Designing an antibody Fv against a Cryobacterium DUF1905 protein

An arginine projects from a helix of the target, a DUF1905 domain-containing protein from an unclassified Cryobacterium, and meets both chains of the starting antibody. Every structure here is computed, so each effect on binding is a prediction rather than a measurement.

Target: MPRFTTNLLQNGNNVGIVIPDAVVAELGGGDAVEVTIVRDDEPREVEVPPTLALALAEDSDATAAWNRLSYSRRKEYARAIADAKGDDTRARRVGKTIADLRGVS

Starting design: VH: EVQLQQSGVELVRAGSSVKMSCKASGYTVTFLGMNWVKQRPGQGLEWIGYNFGLLDFTTYNEKFKGKTTLTVDKSSNTAYMQLRSLTSEDSAVYFCAREFERKPETDEDYWGQGTTLTVSS VL: DIQMTQIPSSLSASLGDRVSISCRASQDVKYDLNWYQQKPDGTIKLLIYFGDYLASGVPSRFSGSGSGTDYSLTISNLEQEDIATYFCQQDDDSPATFGGGTKLEIK

Structure prediction before any mutation:
């Protein structure tokens, strides 16, 4: 069963979707199909903790590395910083995150 | 090549203050955190505190709060540690150590050579 | 503060031996445990980070293991250059804390 994500398109009074060529090839032409459409509510953005955001704003190399991270890696760093019990530990975890990011290039 | 060059041996009187330096080369000192570590003769290592110059953030081991001030000077690319109200308990070797990168391909570690402080009565 | 208990405090072994050093934390440090080597001239370098990752340039005869509160450093095929004092350190929670050290001597 093929599954894909796409955007709703407006064309005058009509609304539609474009089915990827690979999905069309898998299904075959000419047959009736049942289509299930659901809103894709899965988050793709990670809320950047404030102290990390400040550090990234001052360090373009680290920001570039941050933006190249996978969603799961960004989430791990953000969770570790957010879960710190005190400000001292949080700042240390931000410092470690920046060091890791500068090492990725 | 990254290097941390610490200031030389210090012999100072009890009750006075001293300011030690840790000059970085090969990178900009404010972009990575700097740790400071104390080692008394024949004893283990104690973490003193941490300065992250980019955010002007400093945190101290509570044991050393009030005794120490950690600063960084971007123009000279040098980190500093000041110790005040010196006693014989402050006689030790003091190290600066840069935050290491925790990636397998870039996990380089940089420690200064240490500054020996002797406090005389 | 997280207390780090390191045993033994000193160790005497022969060239070629396999030795292990134990480090116990007073609470889970989530693998954020490092091992350092201090040579007799006082210089310090990182050996193992995050529990079991070998630092760059460190011989593979050094290895780390453990989890939670209990970690170990193992040195296989002991060599003369391994004469040093070894320290564990947690950096999971501030302040960072070190074990008391293990002084290794070769007979």
């Amino acid at each position: 069963m093929p599954r894909f994500t796409t955007n709703l398109l407006q064309n005058g009074n009509n609304v539609g979707i474009v089915i990827p060529d690979a999905v069309v090839a898998e299904l075959g032409g000419g047959d009736a199909v049942e289509v299930t459409i659901v809103r894709d509510d899965e988050p793709r953005e990670v809320e950047v903790p404030p102290t990390l955001a400040l550090a990234l704003a001052e360090d373009s190399d680290a920001t570039a590395a941050w933006n190249r991270l996978s969603y799961s890696r960004r989430k791990e760093y953000a969770r570790a910083i957010a879960d710190a019990k005190g400000d001292d530990t949080r700042a240390r975890r931000v410092g470690k995150t920046i060091a890791d990011l500068r090492g990725v290039s | 090549e990254v290097q941390l060059q610490q200031s030389g041996v210090e012999l100072v009187r009890a009750g006075s203050s001293v300011k030690m330096s840790c000059k970085a080369s090969g990178y900009t000192v404010t972009f990575l955190g700097m740790n400071w570590v104390k080692q008394r003769p024949g004893q283990g290592l104690e973490w003193i505190g941490y300065n992250f110059g980019l955010l002007d953030f400093t945190t101290y081991n509570e044991k050393f709060k009030g005794k120490t001030t950690l600063t960084v000077d971007k123009s000279s690319n040098t980190a500093y540690m000041q110790l005040r109200s010196l006693t014989s308990e402050d006689s030790a070797v003091y190290f600066c150590a840069r935050e290491f990168e925790r990636k397998p391909e870039t996990d380089e570690d940089y420690w200064g050579q240490g500054t020996t402080l002797t406090v005389s009565s | 503060d997280i207390q780090m208990t390191q045993i033994p405090s000193s160790l005497s072994a022969s060239l070629g031996d396999r030795v292990s050093i134990s480090c116990r934390a007073s609470q889970d440090v989530k693998y954020d445990l490092n091992w350092y080597q201090q040579k007799p001239d006082g210089t310090i370098k990182l050996l193992i980070y995050f529990g079991d990752y070998l630092a760059s340039g460190v011989p593979s005869r050094f290895s780390g293991s453990g989890s939670g509160t209990d970690y170990s450093l193992t040195i296989s095929n002991l060599e003369q250059e391994d004469i040093a004092t070894y320290f564990c350190q947690q950096d999971d929670d501030s302040p960072a804390t070190f074990g008391g050290g293990t002084k290794l001597e070769i007979k």

Numbering runs sequentially along each chain. Antibody residues are marked VH or VL, and unmarked residues belong to the target. The arginine, Arg92, shares its helix with the basic Arg93 and Lys96 and the nonpolar Ala91, Val94, Ile98 and Ala99. Each trial is compared with the working design, the best so far.

1. Q: What does VH E99L do? A: The modelled interaction gets much weaker. VH Glu99, in CDR-H3, forms a salt bridge with Arg92 and rests against Lys96 and Ala99. The variant has no reliable pose, but leucine probably suits these charged surroundings poorly.

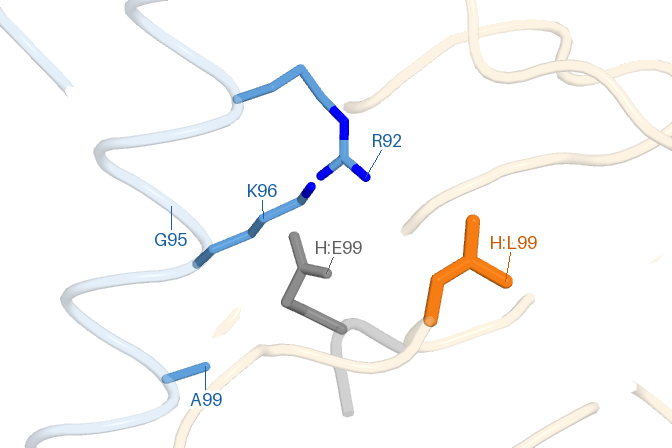
VH E99L is overlaid on the earlier pose near Arg92, Lys96 and Ala99, with the old side chain gray, the new one orange and target residues blue. These views use one predicted model apiece and draw its polar contacts as dashes; the text goes by what most predictions agree on, which may be fewer bonds.

2. Q: How does VH L55F/VL S94G fare? A: It ranks far lower. VH Leu55 lies against Leu54 and Ala55, while VL Ser94 touches Asp88 and hydrogen-bonds through its backbone to Thr89. Phenylalanine may crowd its site, or glycine may loosen CDR-L3, but the new contacts are uncertain and the effects cannot be separated.

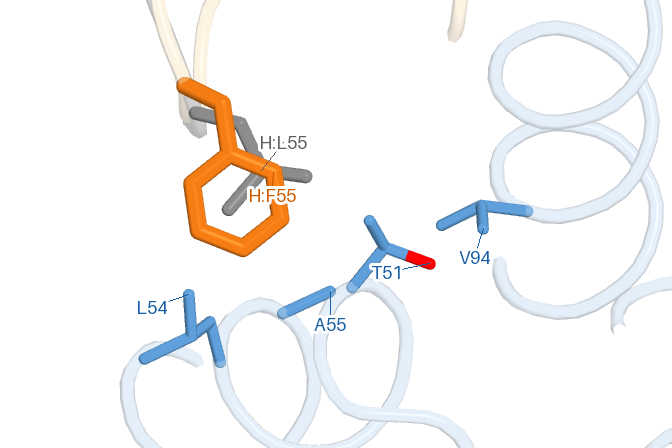
VH L55F is shown with Thr51, Leu54, Ala55 and Val94.

3. Q: What follows from VH Y50F/VH F57H/VL D91K? A: The variant is expected to be a weaker binder. Originally, VH Tyr50 meets Arg92, VH Phe57 covers Ala91, and VL Asp91 forms salt bridges with Arg92 and Lys96. Lysine could repel these basic residues, though three replacements and an unsettled pose leave the cause open.

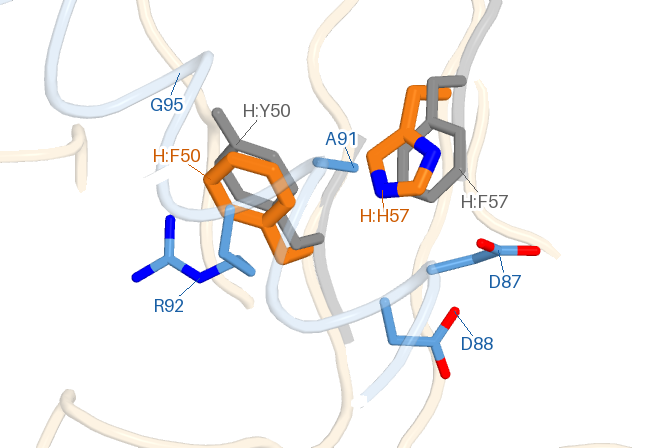
VH Y50F/VH F57H is overlaid on the earlier pose near Asp88, Ala91 and Arg92.

4. Q: What happens with VH Y50Q/VH T59L/VL S94H? A: Predicted binding weakens sharply, and no dependable pose emerges. The replacements remove the VH Tyr50 ring beside Arg92 and the VH Thr59 hydroxyl that bonds to Asp88, and enlarge VL Ser94 beside Thr89. Any of these could contribute.

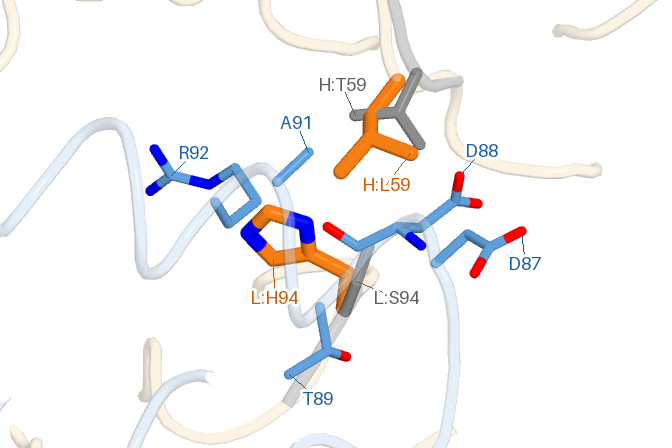
VH T59L/VL S94H is overlaid on the earlier pose near Asp88, Thr89 and Arg92.

5. Q: What about VL S94Y alone? A: It ranks much lower, leaving the starting sequence as the working design. Serine fits against Asp88 and Thr89, whereas the tyrosine variant cannot be placed with confidence. There is probably too little room for a ring.

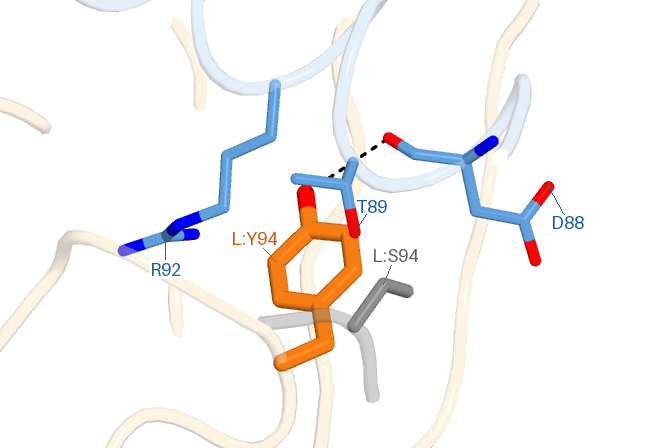
VL S94Y is shown with Asp88, Thr89 and Arg92.

6. Q: How does VH Y50E/VH F52M/VH E99R compare? A: A much weaker binder is expected, with an uncertain pose. The aromatic rings touching Arg92, Gly95 and Ile98 are gone, and a positive charge replaces the acid paired with Arg92. Lost packing and repulsion are both plausible causes.

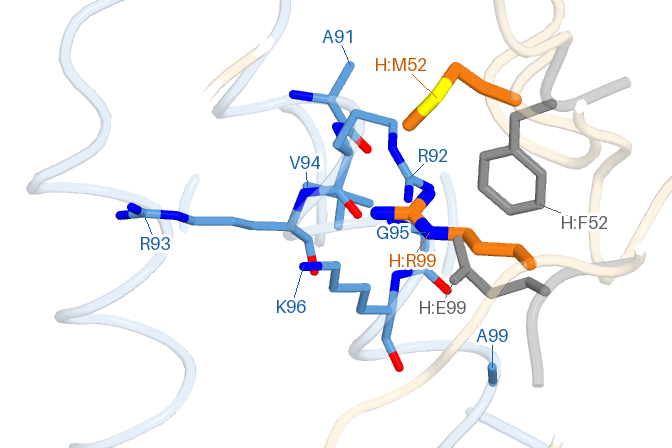
VH F52M/VH E99R is overlaid on the earlier pose near Arg92, Gly95 and Lys96.

7. Q: What does VH F100L/VH E101Q do? A: The modelled interaction gets much stronger, and this becomes the working design. VH Leu100 only grazes Ala99, as the phenylalanine does. Where VH Glu101 lies against Gly103, VH Gln101 rests on Ala99 and hydrogen-bonds to its backbone. An amide can donate a hydrogen bond that a carboxylate cannot, which may help, but neither replacement is tested alone.

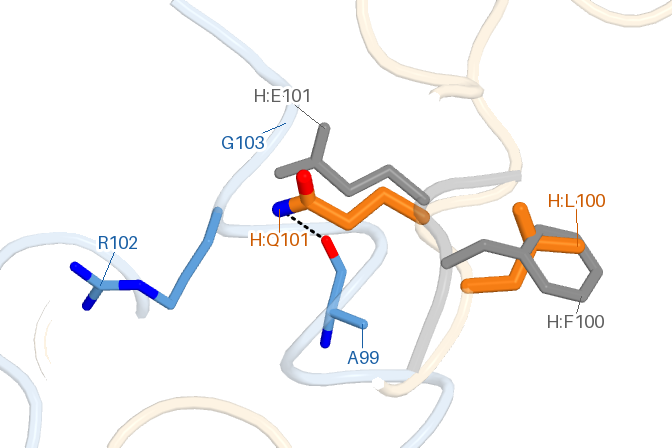
VH F100L/VH E101Q is shown near Ala99, Arg102 and Gly103, with the old binder overlaid on the new pose.

8. Q: What comes of VH G53P? A: It ranks higher and is carried forward. Neither residue keeps steady contact with the target, but neighbouring VH Leu54 now reaches Asp59 and Ile98, and VH Leu55 reaches Val94. Proline may hold CDR-H2 in a useful shape. The salt bridge from VH Glu99 to Arg92 disappears, so that particular pairing seems dispensable.

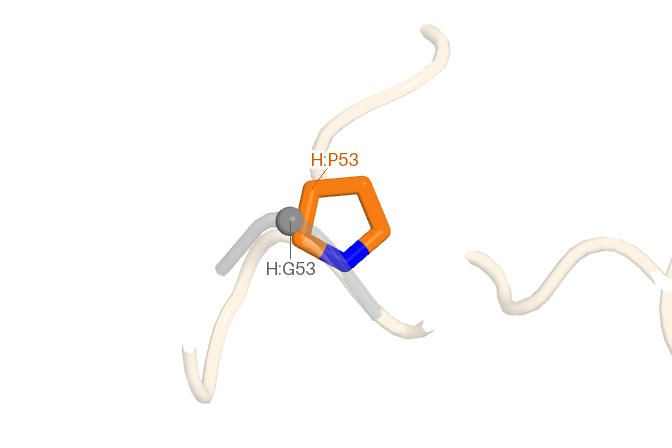
VH G53P is shown with no target residue near enough to draw.

9. Q: How does VH K103N fare? A: The ranking hardly moves, and lysine stays. Asparagine removes a positive charge near Arg73 but only brushes Asp100, Gly103 and Val104, which lysine lies against. Elsewhere, VH Glu99 regains its salt bridge, VH Arg102 approaches the like-charged Lys96, and CDR-H2 loses some packing. These changes may cancel.

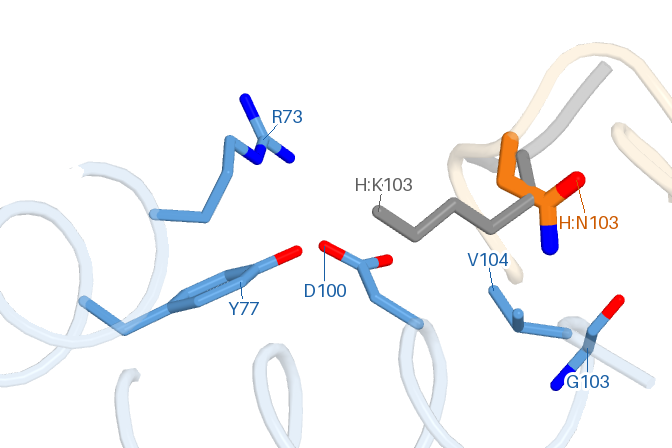
VH K103N is shown with Arg73, Asp100, Gly103 and Val104.

10. Q: What happens with VL D32F? A: The variant is expected to be a far weaker binder. VL Asp32, in CDR-L1, forms a salt bridge with Lys96, while phenylalanine leans on Arg93 instead. VL Asp91 also loses its backbone hydrogen bond to Lys96. Although VH Glu99 now pairs with that lysine, it apparently cannot compensate.

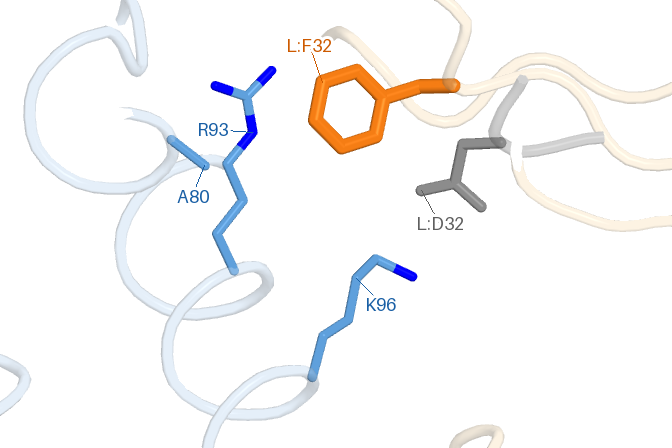
VL D32F is shown with Ala80, Arg93 and Lys96.

11. Q: What follows from VH Y50L/VL D91L? A: The modelled interaction weakens greatly, leaving no trustworthy pose. Leucine cannot reproduce the salt bridges from VL Asp91 to Arg92 and Lys96. That is a likely cost, although losing the VH Tyr50 ring against Arg92 may also matter.

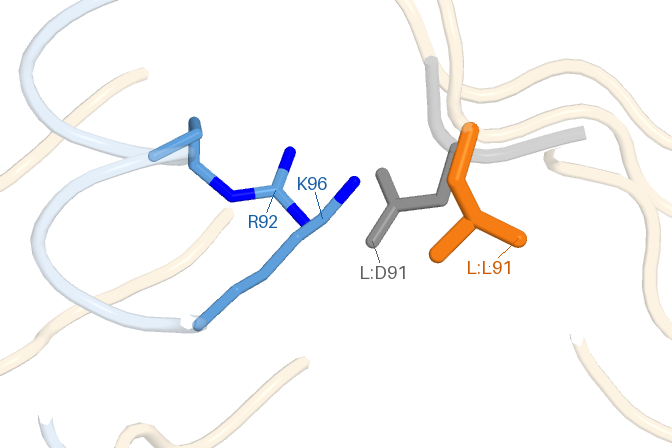
VL D91L is overlaid on the earlier pose near Arg92 and Lys96.

12. Q: What about VL D32E? A: Predicted binding is about the same, so aspartate remains. Glutamate preserves the salt bridge with Lys96, and VH Gln101 adds a hydrogen bond to the backbone of Arg102. Together with trial 10, this suggests that charge matters more here than exact length.

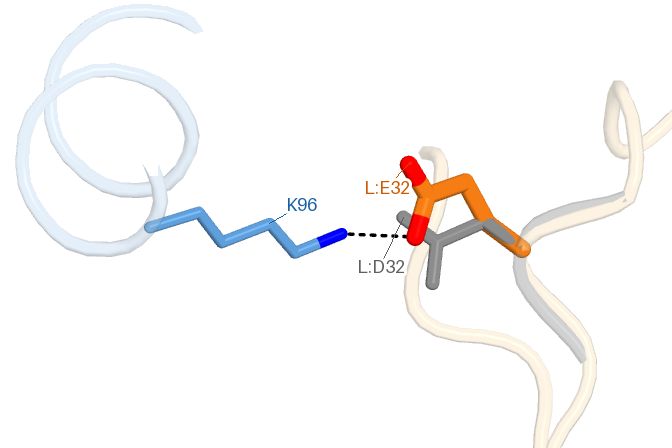
VL D32E is shown beside Lys96, with the old binder overlaid on the new pose.

13. Q: How does VH L32F/VL D92Y/VL S94T compare? A: It is expected to be a stronger binder, and all three replacements enter the working design. VH Phe32 keeps leucine's contact with Ala99 and extends to Arg102. VL Tyr92 gives up a salt bridge with Arg93 but retains the backbone hydrogen bond. VL Thr94 preserves serine's contacts and adds hydrogen bonds to Thr89 and Arg92, while the backbone of VL Asp93 also bonds to Arg92. The gains may outweigh the lost salt bridge, but no single replacement can take credit.

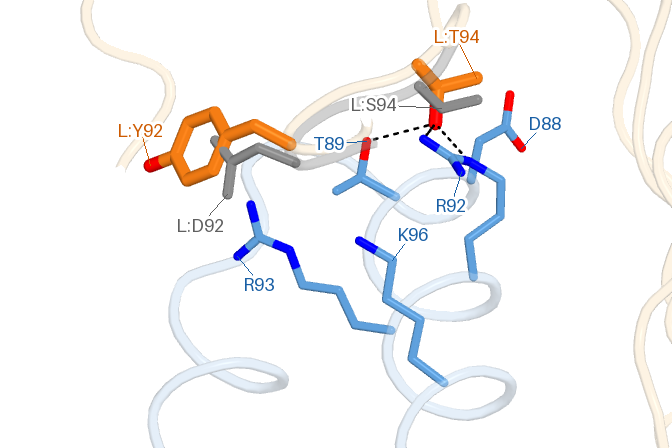
VL D92Y/VL S94T is shown with Asp88, Thr89, Arg92 and Arg93.

14. Q: What does VL Y31T/VL F50Y/VL Y92L do? A: It ranks about level and is not adopted. The contact of VL Tyr31 with Asn11 disappears, as does the faint touch of VL Phe50 on Gly12. VL Leu92 keeps the backbone hydrogen bond to Arg93, which apparently needs no particular side chain.

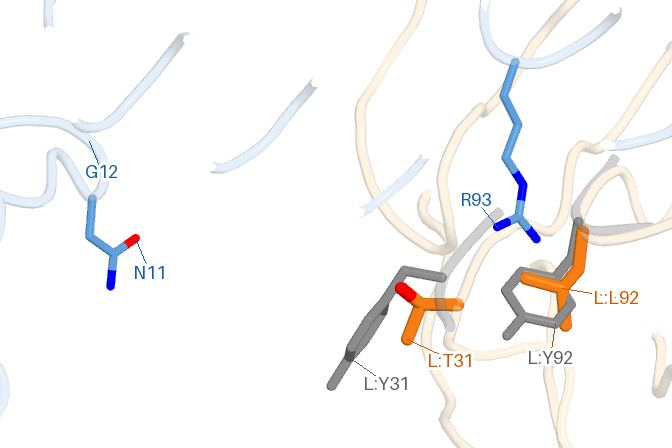
VL Y31T/VL Y92L is shown with Asn11, Gly12 and Arg93.

15. Q: What comes of VL Y31K? A: The modelled interaction is essentially unchanged, and tyrosine stays. Lysine loses the contact with Asn11, while VH Gln101 and VH Lys103 settle against Gly103. Touching Asn11 seems to contribute little.

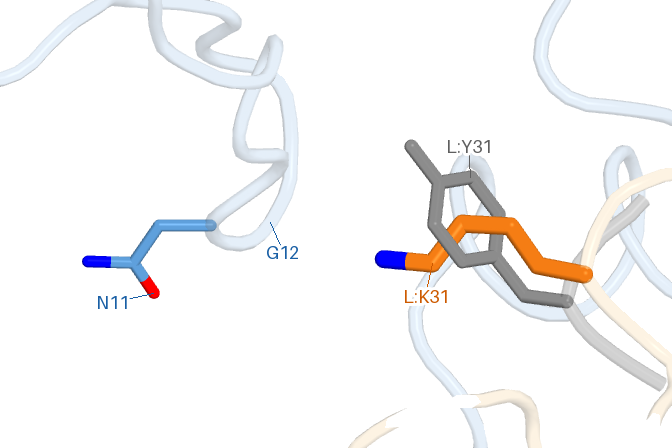
VL Y31K is shown with Asn11 and Gly12.

The best design overall comes from trial 13 and ranks far higher than the start. It carries VH L32F/G53P/F100L/E101Q and VL D92Y/S94T.

Final design: VH: EVQLQQSGVELVRAGSSVKMSCKASGYTVTFFGMNWVKQRPGQGLEWIGYNFPLLDFTTYNEKFKGKTTLTVDKSSNTAYMQLRSLTSEDSAVYFCARELQRKPETDEDYWGQGTTLTVSS VL: DIQMTQIPSSLSASLGDRVSISCRASQDVKYDLNWYQQKPDGTIKLLIYFGDYLASGVPSRFSGSGSGTDYSLTISNLEQEDIATYFCQQDYDTPATFGGGTKLEIK

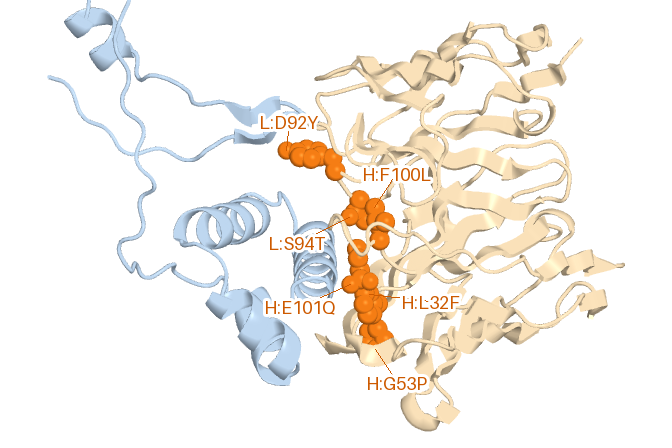
The final complex shows the target in pale blue and the binder in pale orange, with side chains that differ from the start as orange spheres.

The predictions favor acidic side chains facing Arg92 and Lys96: aspartate at VL 91, either acid at VL 32, and glutamate at VH 99, which ends up hydrogen-bonded to the backbone of Lys96. Beside Asp88 and Thr89, they favor small hydroxyl-bearing residues such as VL Thr94 and VH Thr59.

Around this polar core, the preferred design lays aromatic rings along the helix at VH 31, 32, 50, 52 and 57, places VH Pro53 before the leucines that cover Ala55, and offers VH Gln101 to the backbone of Ala99. Many of these positions, like VL 91 and VH 59, are varied only in combination or not at all, so their individual needs are less certain. VL 31 and VL 92 appear tolerant. The predictions argue against a bulky ring at VL 94, and against nonpolar or positive replacements for the acids facing Arg92 and Lys96.